Researcher: The target is parsley plastocyanin A/B: AEVKLGSDDGGLVFSPSSFTVAAGEKITFKNNAGFPHNIVFDEDEVPAGVNAEKISQPEYLNGAGETYEVTLTEKGTYKFYCEPHAGAGMKGEVTVN

The starting antibody Fv, numbered sequentially along each chain, is: VH: QVQLVQSGAEVKKPGASVKVSCKASGYTFLFSHIHWVRQAPGQGLEWMGYIDPLVDFAKYAQNFQDRVTMTRDTSISTAYMELSRLRSDDTAVYYCAREDYAKILFAFDYWGQGTTVTVSS VL: DIVMSQSPSSLSASVGDRVTITCKSSQSLYRSHRKKNSLAWYQQKPGKSPKLLIYWADKLQSGVPDRFSGSGSGTDFTLTISSLQPEDFATYYCQQYYDPSTFGQGTKLEIK

Co-folded model of the target and the binder:
Amino acid sequence: AEVKLGSDDGGLVFSPSSFTVAAGEKITFKNNAGFPHNIVFDEDEVPAGVNAEKISQPEYLNGAGETYEVTLTEKGTYKFYCEPHAGAGMKGEVTVN
Amino acid sequence: QVQLVQSGAEVKKPGASVKVSCKASGYTFLFSHIHWVRQAPGQGLEWMGYIDPLVDFAKYAQNFQDRVTMTRDTSISTAYMELSRLRSDDTAVYYCAREDYAKILFAFDYWGQGTTVTVSS
Amino acid sequence: DIVMSQSPSSLSASVGDRVTITCKSSQSLYRSHRKKNSLAWYQQKPGKSPKLLIYWADKLQSGVPDRFSGSGSGTDFTLTISSLQPEDFATYYCQQYYDPSTFGQGTKLEIK
Repeated sequence: AEVKLGSDDGGLVFSPSSFTVAAGEKITFKNNAGFPHNIVFDEDEVPAGVNAEKISQPEYLNGAGETYEVTLTEKGTYKFYCEPHAGAGMKGEVTVN
Repeated sequence: QVQLVQSGAEVKKPGASVKVSCKASGYTFLFSHIHWVRQAPGQGLEWMGYIDPLVDFAKYAQNFQDRVTMTRDTSISTAYMELSRLRSDDTAVYYCAREDYAKILFAFDYWGQGTTVTVSS
Repeated sequence: DIVMSQSPSSLSASVGDRVTITCKSSQSLYRSHRKKNSLAWYQQKPGKSPKLLIYWADKLQSGVPDRFSGSGSGTDFTLTISSLQPEDFATYYCQQYYDPSTFGQGTKLEIK
């Protein structure tokens, strides 16, 4: 699955912002418009036993085309956000079946 | 050399509005937040809100939500704070301050010089 | 809103003294993904803008003398000045930047 960081017009969104993957399926977060973004999983909004710190990418992706890849194995819903842009609504969720 | 340079002092009557500017230089304006903080005479610091200049998004402290508007002009790297329906207890020094989230620094590392707003009848 | 409470409200001290100022938050400021606390300390002298001293609770800002240090975690935080200098007489503020921001009421440090 591929998730754009920022819309084509530079909006502060994950695209898609809600999606489903199979357990073990690779998720690629890709900086689309070249503005600074990160991906932080909310420690209170991940399945039990998941280490939100380990799956987060707090270091910024600053350039268009930069990527962060993660694989999620625990079934359930994971919520994530872009730290500087969460106030503007840059949040997402992934469900692992 | 990061600088935040604010507009000059203002004297206003109750019921008026004031618009304070904050011109940024020496860094990438779009990759930071600009916060506004005020300080009444002899009082502490009071956070008012911030603007994200990339998308013209602002979030306000609850106390100011119905009276404050924060905007920006990216072509001149300038943030604005407008406070309406002024009261005498709005007399304060108004500061802009940078949150440089692009360098993973979420505290306010650079501050404007402050703008004194006096509201008197 | 996260409430920040500073203690003491004012303090008199002499040059060379060790000074501590405390700050308590109404909820934890700890960010697990960063293993850091979203707390800063500022110094403000009369007629001047605040100056950042400490961020992430214990990180010294560039250009700030190392007699300043920060400590604490969760809800309880301390600013320490190890040997007070004449230029340190000022008002000190803690600030949380966990959600999104509030300041403590300040601590005025005066010459004894």

Modeller: All structures and binding effects here are predictions, so experiments might show something different.

Researcher: What does light-chain H33→F do? The histidine touches target V40 and hydrogen-bonds to E83.

Modeller: The modelled interface is essentially unchanged, so the start remains the parent. Phenylalanine keeps target V40 and exchanges E83 for E53, S56 and P58. The new packing may offset the lost bond.

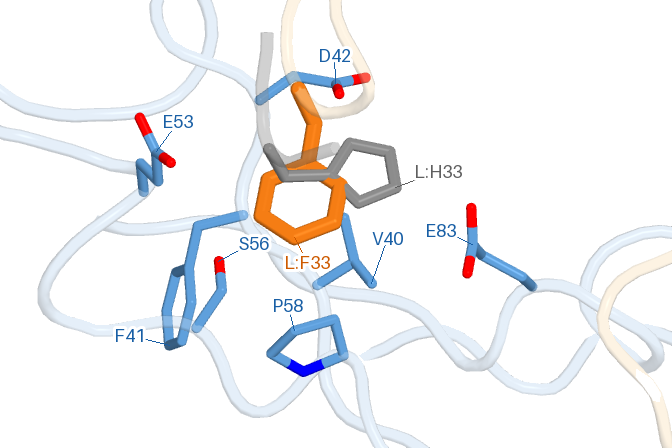
Light-chain H33→F near target V40, E53, S56, P58 and E83, with the old side chain gray, the new orange and target residues blue. Dashes in these pictures mark polar contacts in a single prediction; a bond that most other predictions lack is treated as absent in the text.

Researcher: Light-chain S32 hydrogen-bonds to target E43. What about S32→G?

Modeller: It makes little difference, and the parent stays. Glycine only grazes target E53, suggesting that the serine's bond is dispensable.

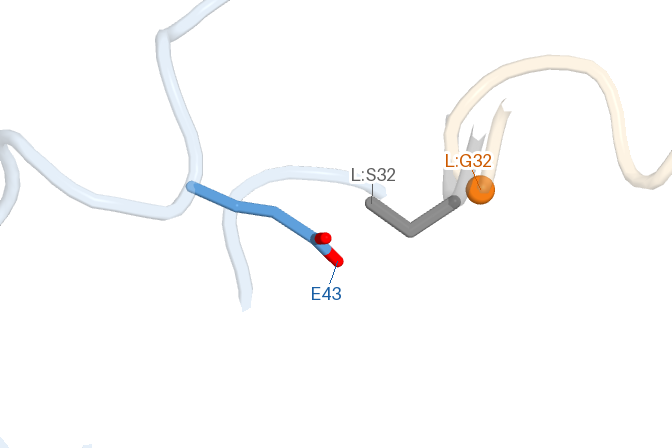
Light-chain S32→G beside target E43.

Researcher: And heavy-chain L30→Y / light-chain S32→H? Besides that serine, this replaces a leucine that skims target F35.

Modeller: The modelled interface holds level, and neither swap is kept. Tyrosine also just skims F35, while histidine rests against target E43, so the added bulk seems to find little use.

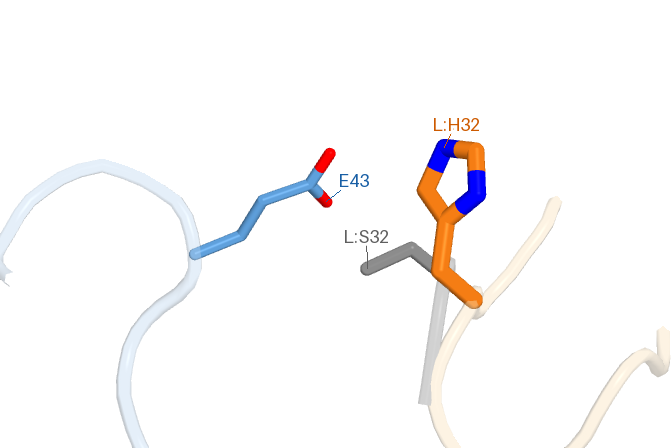
Light-chain S32→H beside target E43.

Researcher: Heavy-chain I104, in CDR-H3, lies against target Y60. How does I104→Q fare?

Modeller: The modelled interface improves slightly, making this mutant the parent. Glutamine retains the Y60 contact and hydrogen-bonds to the backbone of target P58. Its amide probably satisfies a polar group that isoleucine cannot.

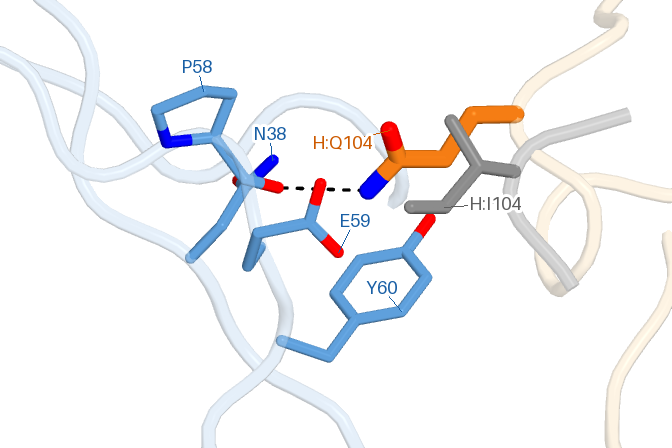
Heavy-chain I104→Q with target N38, P58, E59 and Y60.

Researcher: What about heavy-chain K59→L / light-chain S32→R? The lysine has no lasting target contact, and the serine now bonds to the backbone of target E43.

Modeller: The modelled interface deteriorates sharply, and the parent stands. No reliable binding pose emerges, so contacts cannot explain the loss, and neither swap can be singled out.

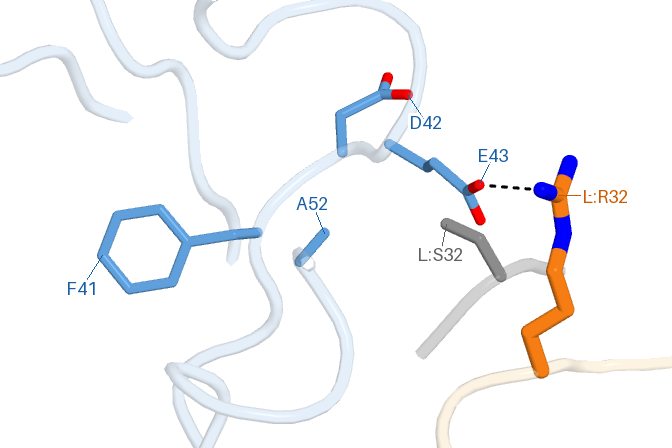
Light-chain S32→R with target F41, D42, E43 and A52.

Researcher: Heavy-chain L54, in CDR-H2, touches target F35. What comes of L54→I?

Modeller: There is no appreciable change, so leucine stays. Isoleucine reaches both target L12 and F35, but heavy-chain Q104 loses its hold on target P58 and Y60, perhaps cancelling the gain.

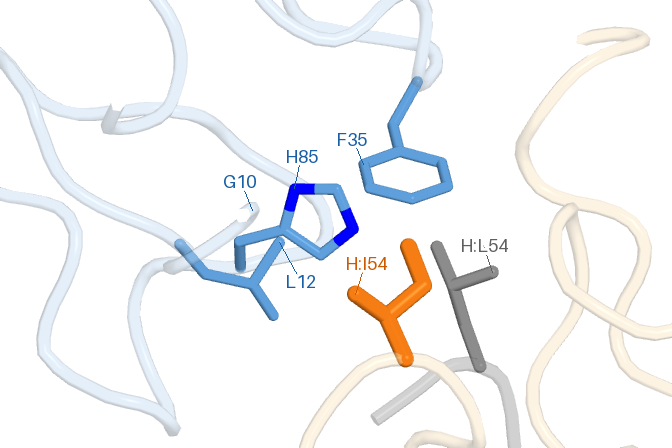
Heavy-chain L54→I among target G10, L12, F35 and H85.

Researcher: Heavy-chain F57 covers target G87 and A88. What if F57→Y adds a hydroxyl?

Modeller: The modelled interface deteriorates, and phenylalanine is retained. Tyrosine keeps both contacts and bonds to the G87 backbone, but that bond may not repay the cost of taking a hydroxyl out of water.

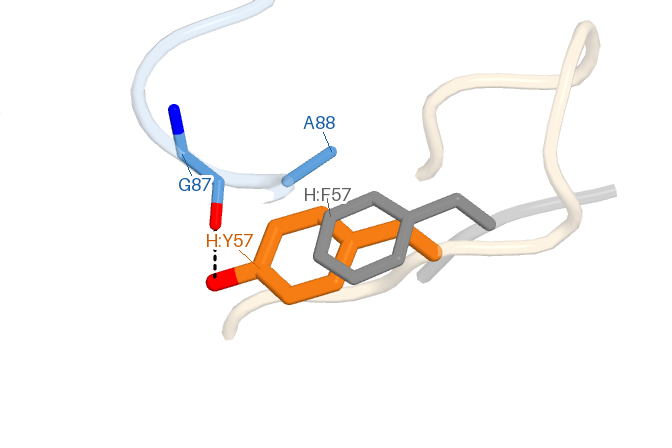
Heavy-chain F57→Y beside target G87 and A88.

Researcher: And heavy-chain D52→E, where the aspartate only brushes target L12 and H85?

Modeller: A slight improvement in the modelled interface makes this the parent. Glutamate settles against L12, probably because its extra methylene adds reach and nonpolar surface at the same charge.

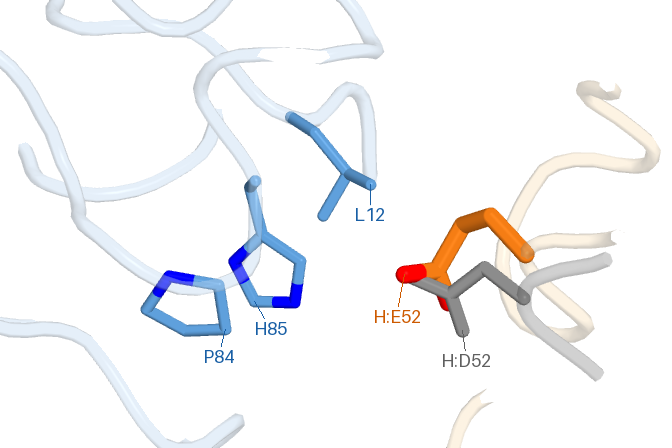
Heavy-chain D52→E near target L12, P84 and H85.

Researcher: Take heavy-chain F31→I / light-chain R34→N. The phenylalanine contacts target F35 and P36, and the arginine forms a salt bridge with target E83.

Modeller: The modelled interface improves, and both swaps carry forward. Isoleucine keeps only P36 and asparagine scarcely reaches E83, but light-chain R31 gains a salt bridge to target D42. The light-chain loop may sit more comfortably, though this mutant cannot separate the two effects.

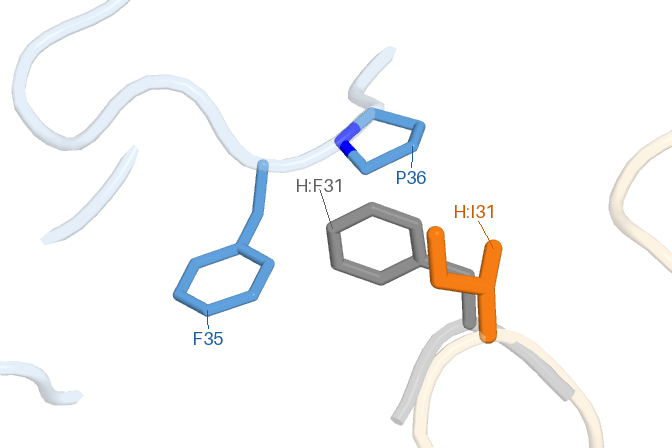
Heavy-chain F31→I beside target F35 and P36.

Researcher: What of heavy-chain F57→I / Y101→V? The phenylalanine sits on target G87 and A88. The tyrosine touches target P84 and hydrogen-bonds to H85 and, through its own backbone, to Y60.

Modeller: The modelled interface deteriorates badly, and both are dropped. The pose is too uncertain to read. Replacing two rings with smaller branched side chains plausibly removes important packing, but their shares are unknown.

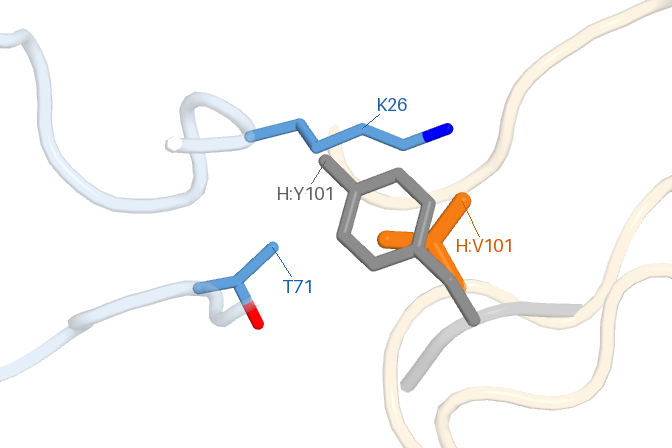
Heavy-chain Y101→V, with the old binder overlaid on the new pose, near target K26 and T71.

Researcher: Heavy-chain L105 makes no consistent contact with the target. Does L105→N matter?

Modeller: The modelled interface is about as good as before, so the parent remains. Asparagine finds no steady partner either, which may explain the tolerance.

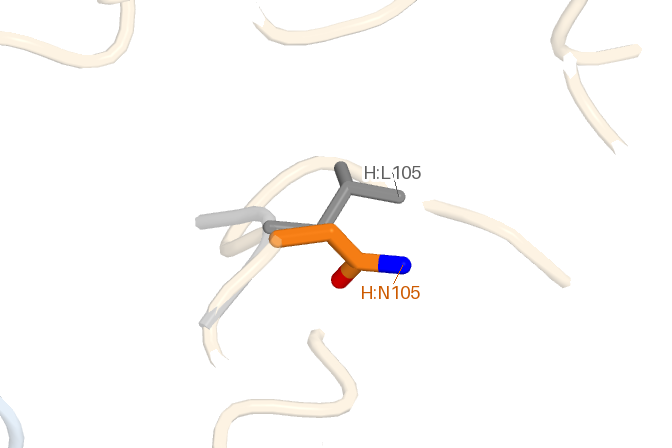
Heavy-chain L105→N, with no target residue close enough to draw.

Researcher: How about heavy-chain F57→L / Q104→F? The first position covers target G87 and A88, and the second engages target P58 and Y60.

Modeller: A large deterioration in the modelled interface rules the pair out. Leucine holds only A88, the new phenylalanine has no stable contact, and heavy-chain H33 loses its bond to the backbone of target P84. Either swap, or both, could be responsible.

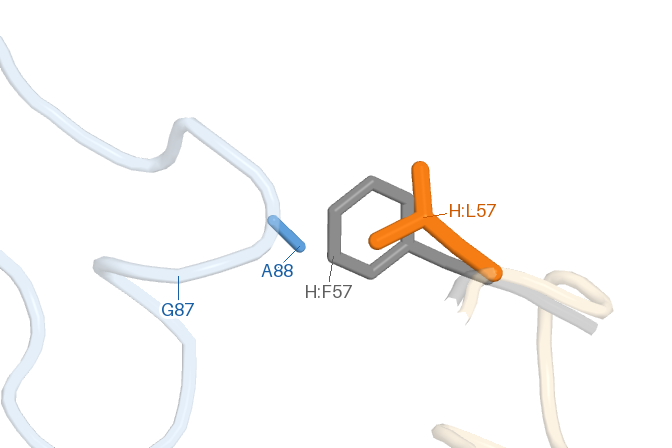
Heavy-chain F57→L beside target G87 and A88.

Researcher: What happens with heavy-chain L54→I / light-chain S32→G together? In the parent, the leucine touches target F35 and the serine bonds to the backbone of target E43.

Modeller: The modelled interface improves, giving a new parent. Isoleucine spans target L12 and F35. The glycine backbone bonds to target D42, and the backbone of light-chain H33 bonds to target F41 and D42. Glycine's flexibility may let CDR-L1 fit closer. Each swap was neutral alone on an earlier parent, so the gain may depend on their pairing or on the intervening swaps.

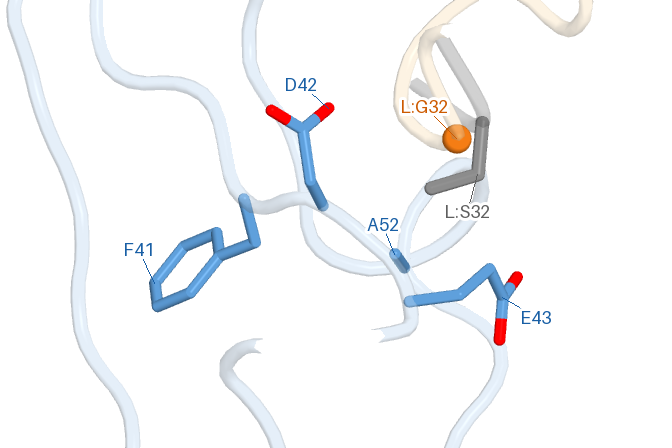
Light-chain S32→G with target F41, D42, E43 and A52.

Researcher: Light-chain N34 lightly touches target E53 and E83. What does reverting it, N34→R, do?

Modeller: The modelled interface deteriorates, so asparagine stays. Arginine restores the E83 salt bridge, but light-chain R31 loses its bridge to target D42, and heavy-chain H33 and F106 lose packing against target P84. Those losses seem to outweigh the gain, suggesting that asparagine contributed to the earlier paired improvement.

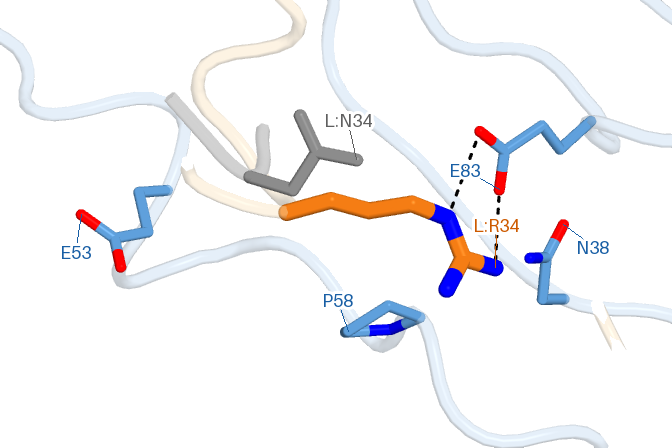
Light-chain N34→R among target N38, E53, P58 and E83.

Researcher: And heavy-chain F57→H, at the ring over target G87 and A88?

Modeller: Here the modelled interface deteriorates, leaving the parent in place. Histidine touches A88 and, like tyrosine, bonds to the G87 backbone, while several light-chain hydrogen bonds disappear. This patch appears to prefer a nonpolar ring.

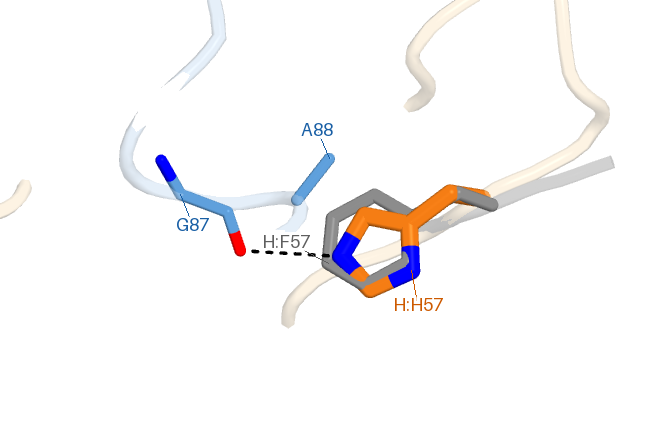
Heavy-chain F57→H beside target G87 and A88.

Researcher: Consider heavy-chain E52→D / Q104→L. The glutamate rests on target L12, and the glutamine touches target Y60 while bonding to P58 and now E83.

Modeller: The modelled interface deteriorates steeply, and neither is adopted. Aspartate makes only glancing contacts, and leucine keeps Y60 but forms neither hydrogen bond. Shorter reach and lost polarity probably both contribute.

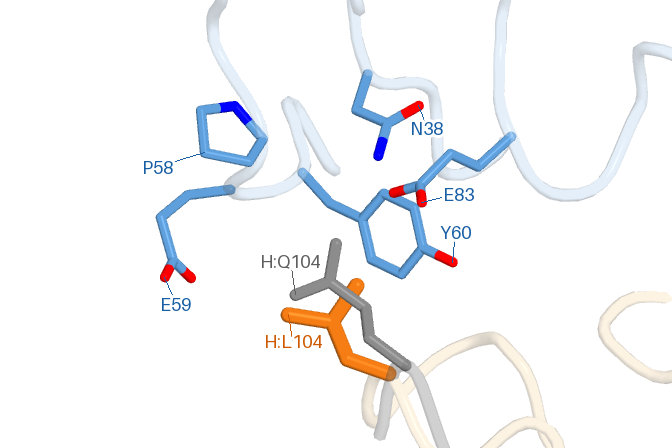
Heavy-chain Q104→L with target N38, P58, E59, Y60 and E83.

Researcher: Heavy-chain I54 lies against target L12 and F35. What does I54→Y give?

Modeller: It gives a poorer modelled interface, so isoleucine remains. Tyrosine keeps L12 and bonds to the backbone of target G34, but both it and heavy-chain I31 lose target F35. The ring may be too bulky to preserve that packing.

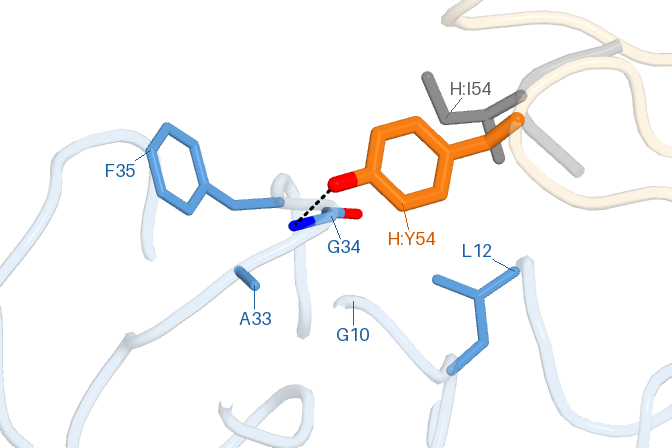
Heavy-chain I54→Y near target L12, G34 and F35.

Researcher: What about heavy-chain A58→G / light-chain K36→R? Neither old residue steadily touches the target.

Modeller: The modelled interface deteriorates, and the pair is discarded. Neither new residue makes steady contact, yet CDR-L1 loses bonds to target F41 and D42. An indirect effect on loop shape is possible, but the contacts do not reveal which swap matters.

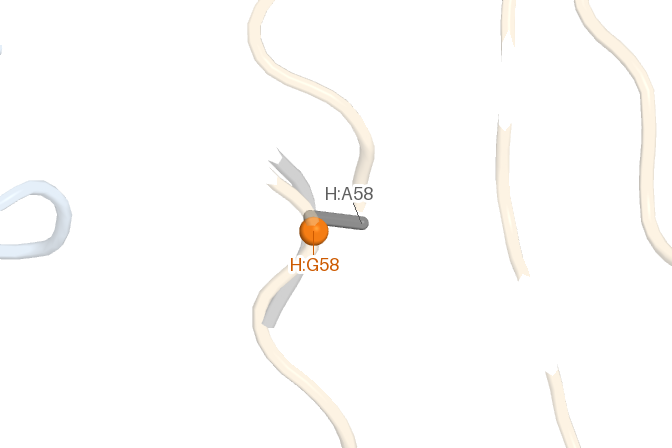
Heavy-chain A58→G, with no target residue close enough to draw.

Researcher: Which design is best overall?

Modeller: It carries heavy-chain F31→I / D52→E / L54→I / I104→Q and light-chain S32→G / R34→N. Its interface is confidently predicted and greatly improved over the start: VH: QVQLVQSGAEVKKPGASVKVSCKASGYTFLISHIHWVRQAPGQGLEWMGYIEPIVDFAKYAQNFQDRVTMTRDTSISTAYMELSRLRSDDTAVYYCAREDYAKQLFAFDYWGQGTTVTVSS VL: DIVMSQSPSSLSASVGDRVTITCKSSQSLYRGHNKKNSLAWYQQKPGKSPKLLIYWADKLQSGVPDRFSGSGSGTDFTLTISSLQPEDFATYYCQQYYDPSTFGQGTKLEIK

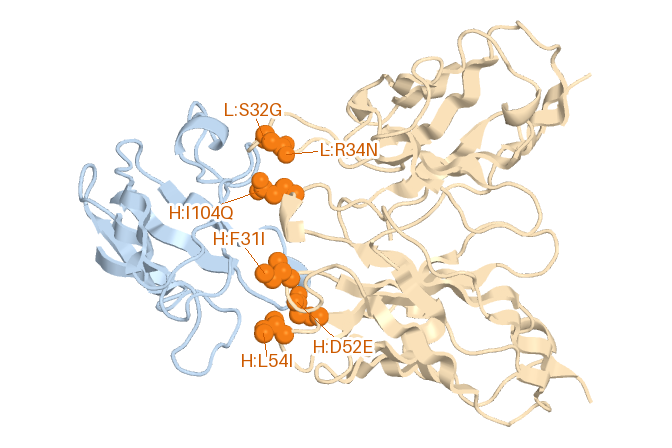
The final complex, with the target pale blue, the binder pale orange and side chains that differ from the start as orange spheres.

Researcher: What does this target want from a binder?

Modeller: The predictions favor compact nonpolar side chains over target L12, F35 and P36, supplied by heavy-chain I31, I54 and V55, with heavy-chain E52 long enough to join them. They also favor phenylalanine at heavy-chain 57, over target G87 and A88, and an amide at heavy-chain 104, bonding to target P58 and E83. Heavy-chain H33, Y101 and F106 place rings around target P84, though none is varied alone.

Toward the acidic patch, the favored arrangement has light-chain R31 and K35 pairing with target D42 and E53, a hydrogen-bonding light-chain H33, and small residues at light-chain 32 and 34.

The predictions disfavor polar rings at heavy-chain 54 and 57 and arginine at light-chain 34. Each adds a hydrogen bond or salt bridge while the modelled interface deteriorates, so a new bond has to be weighed against the contacts lost elsewhere.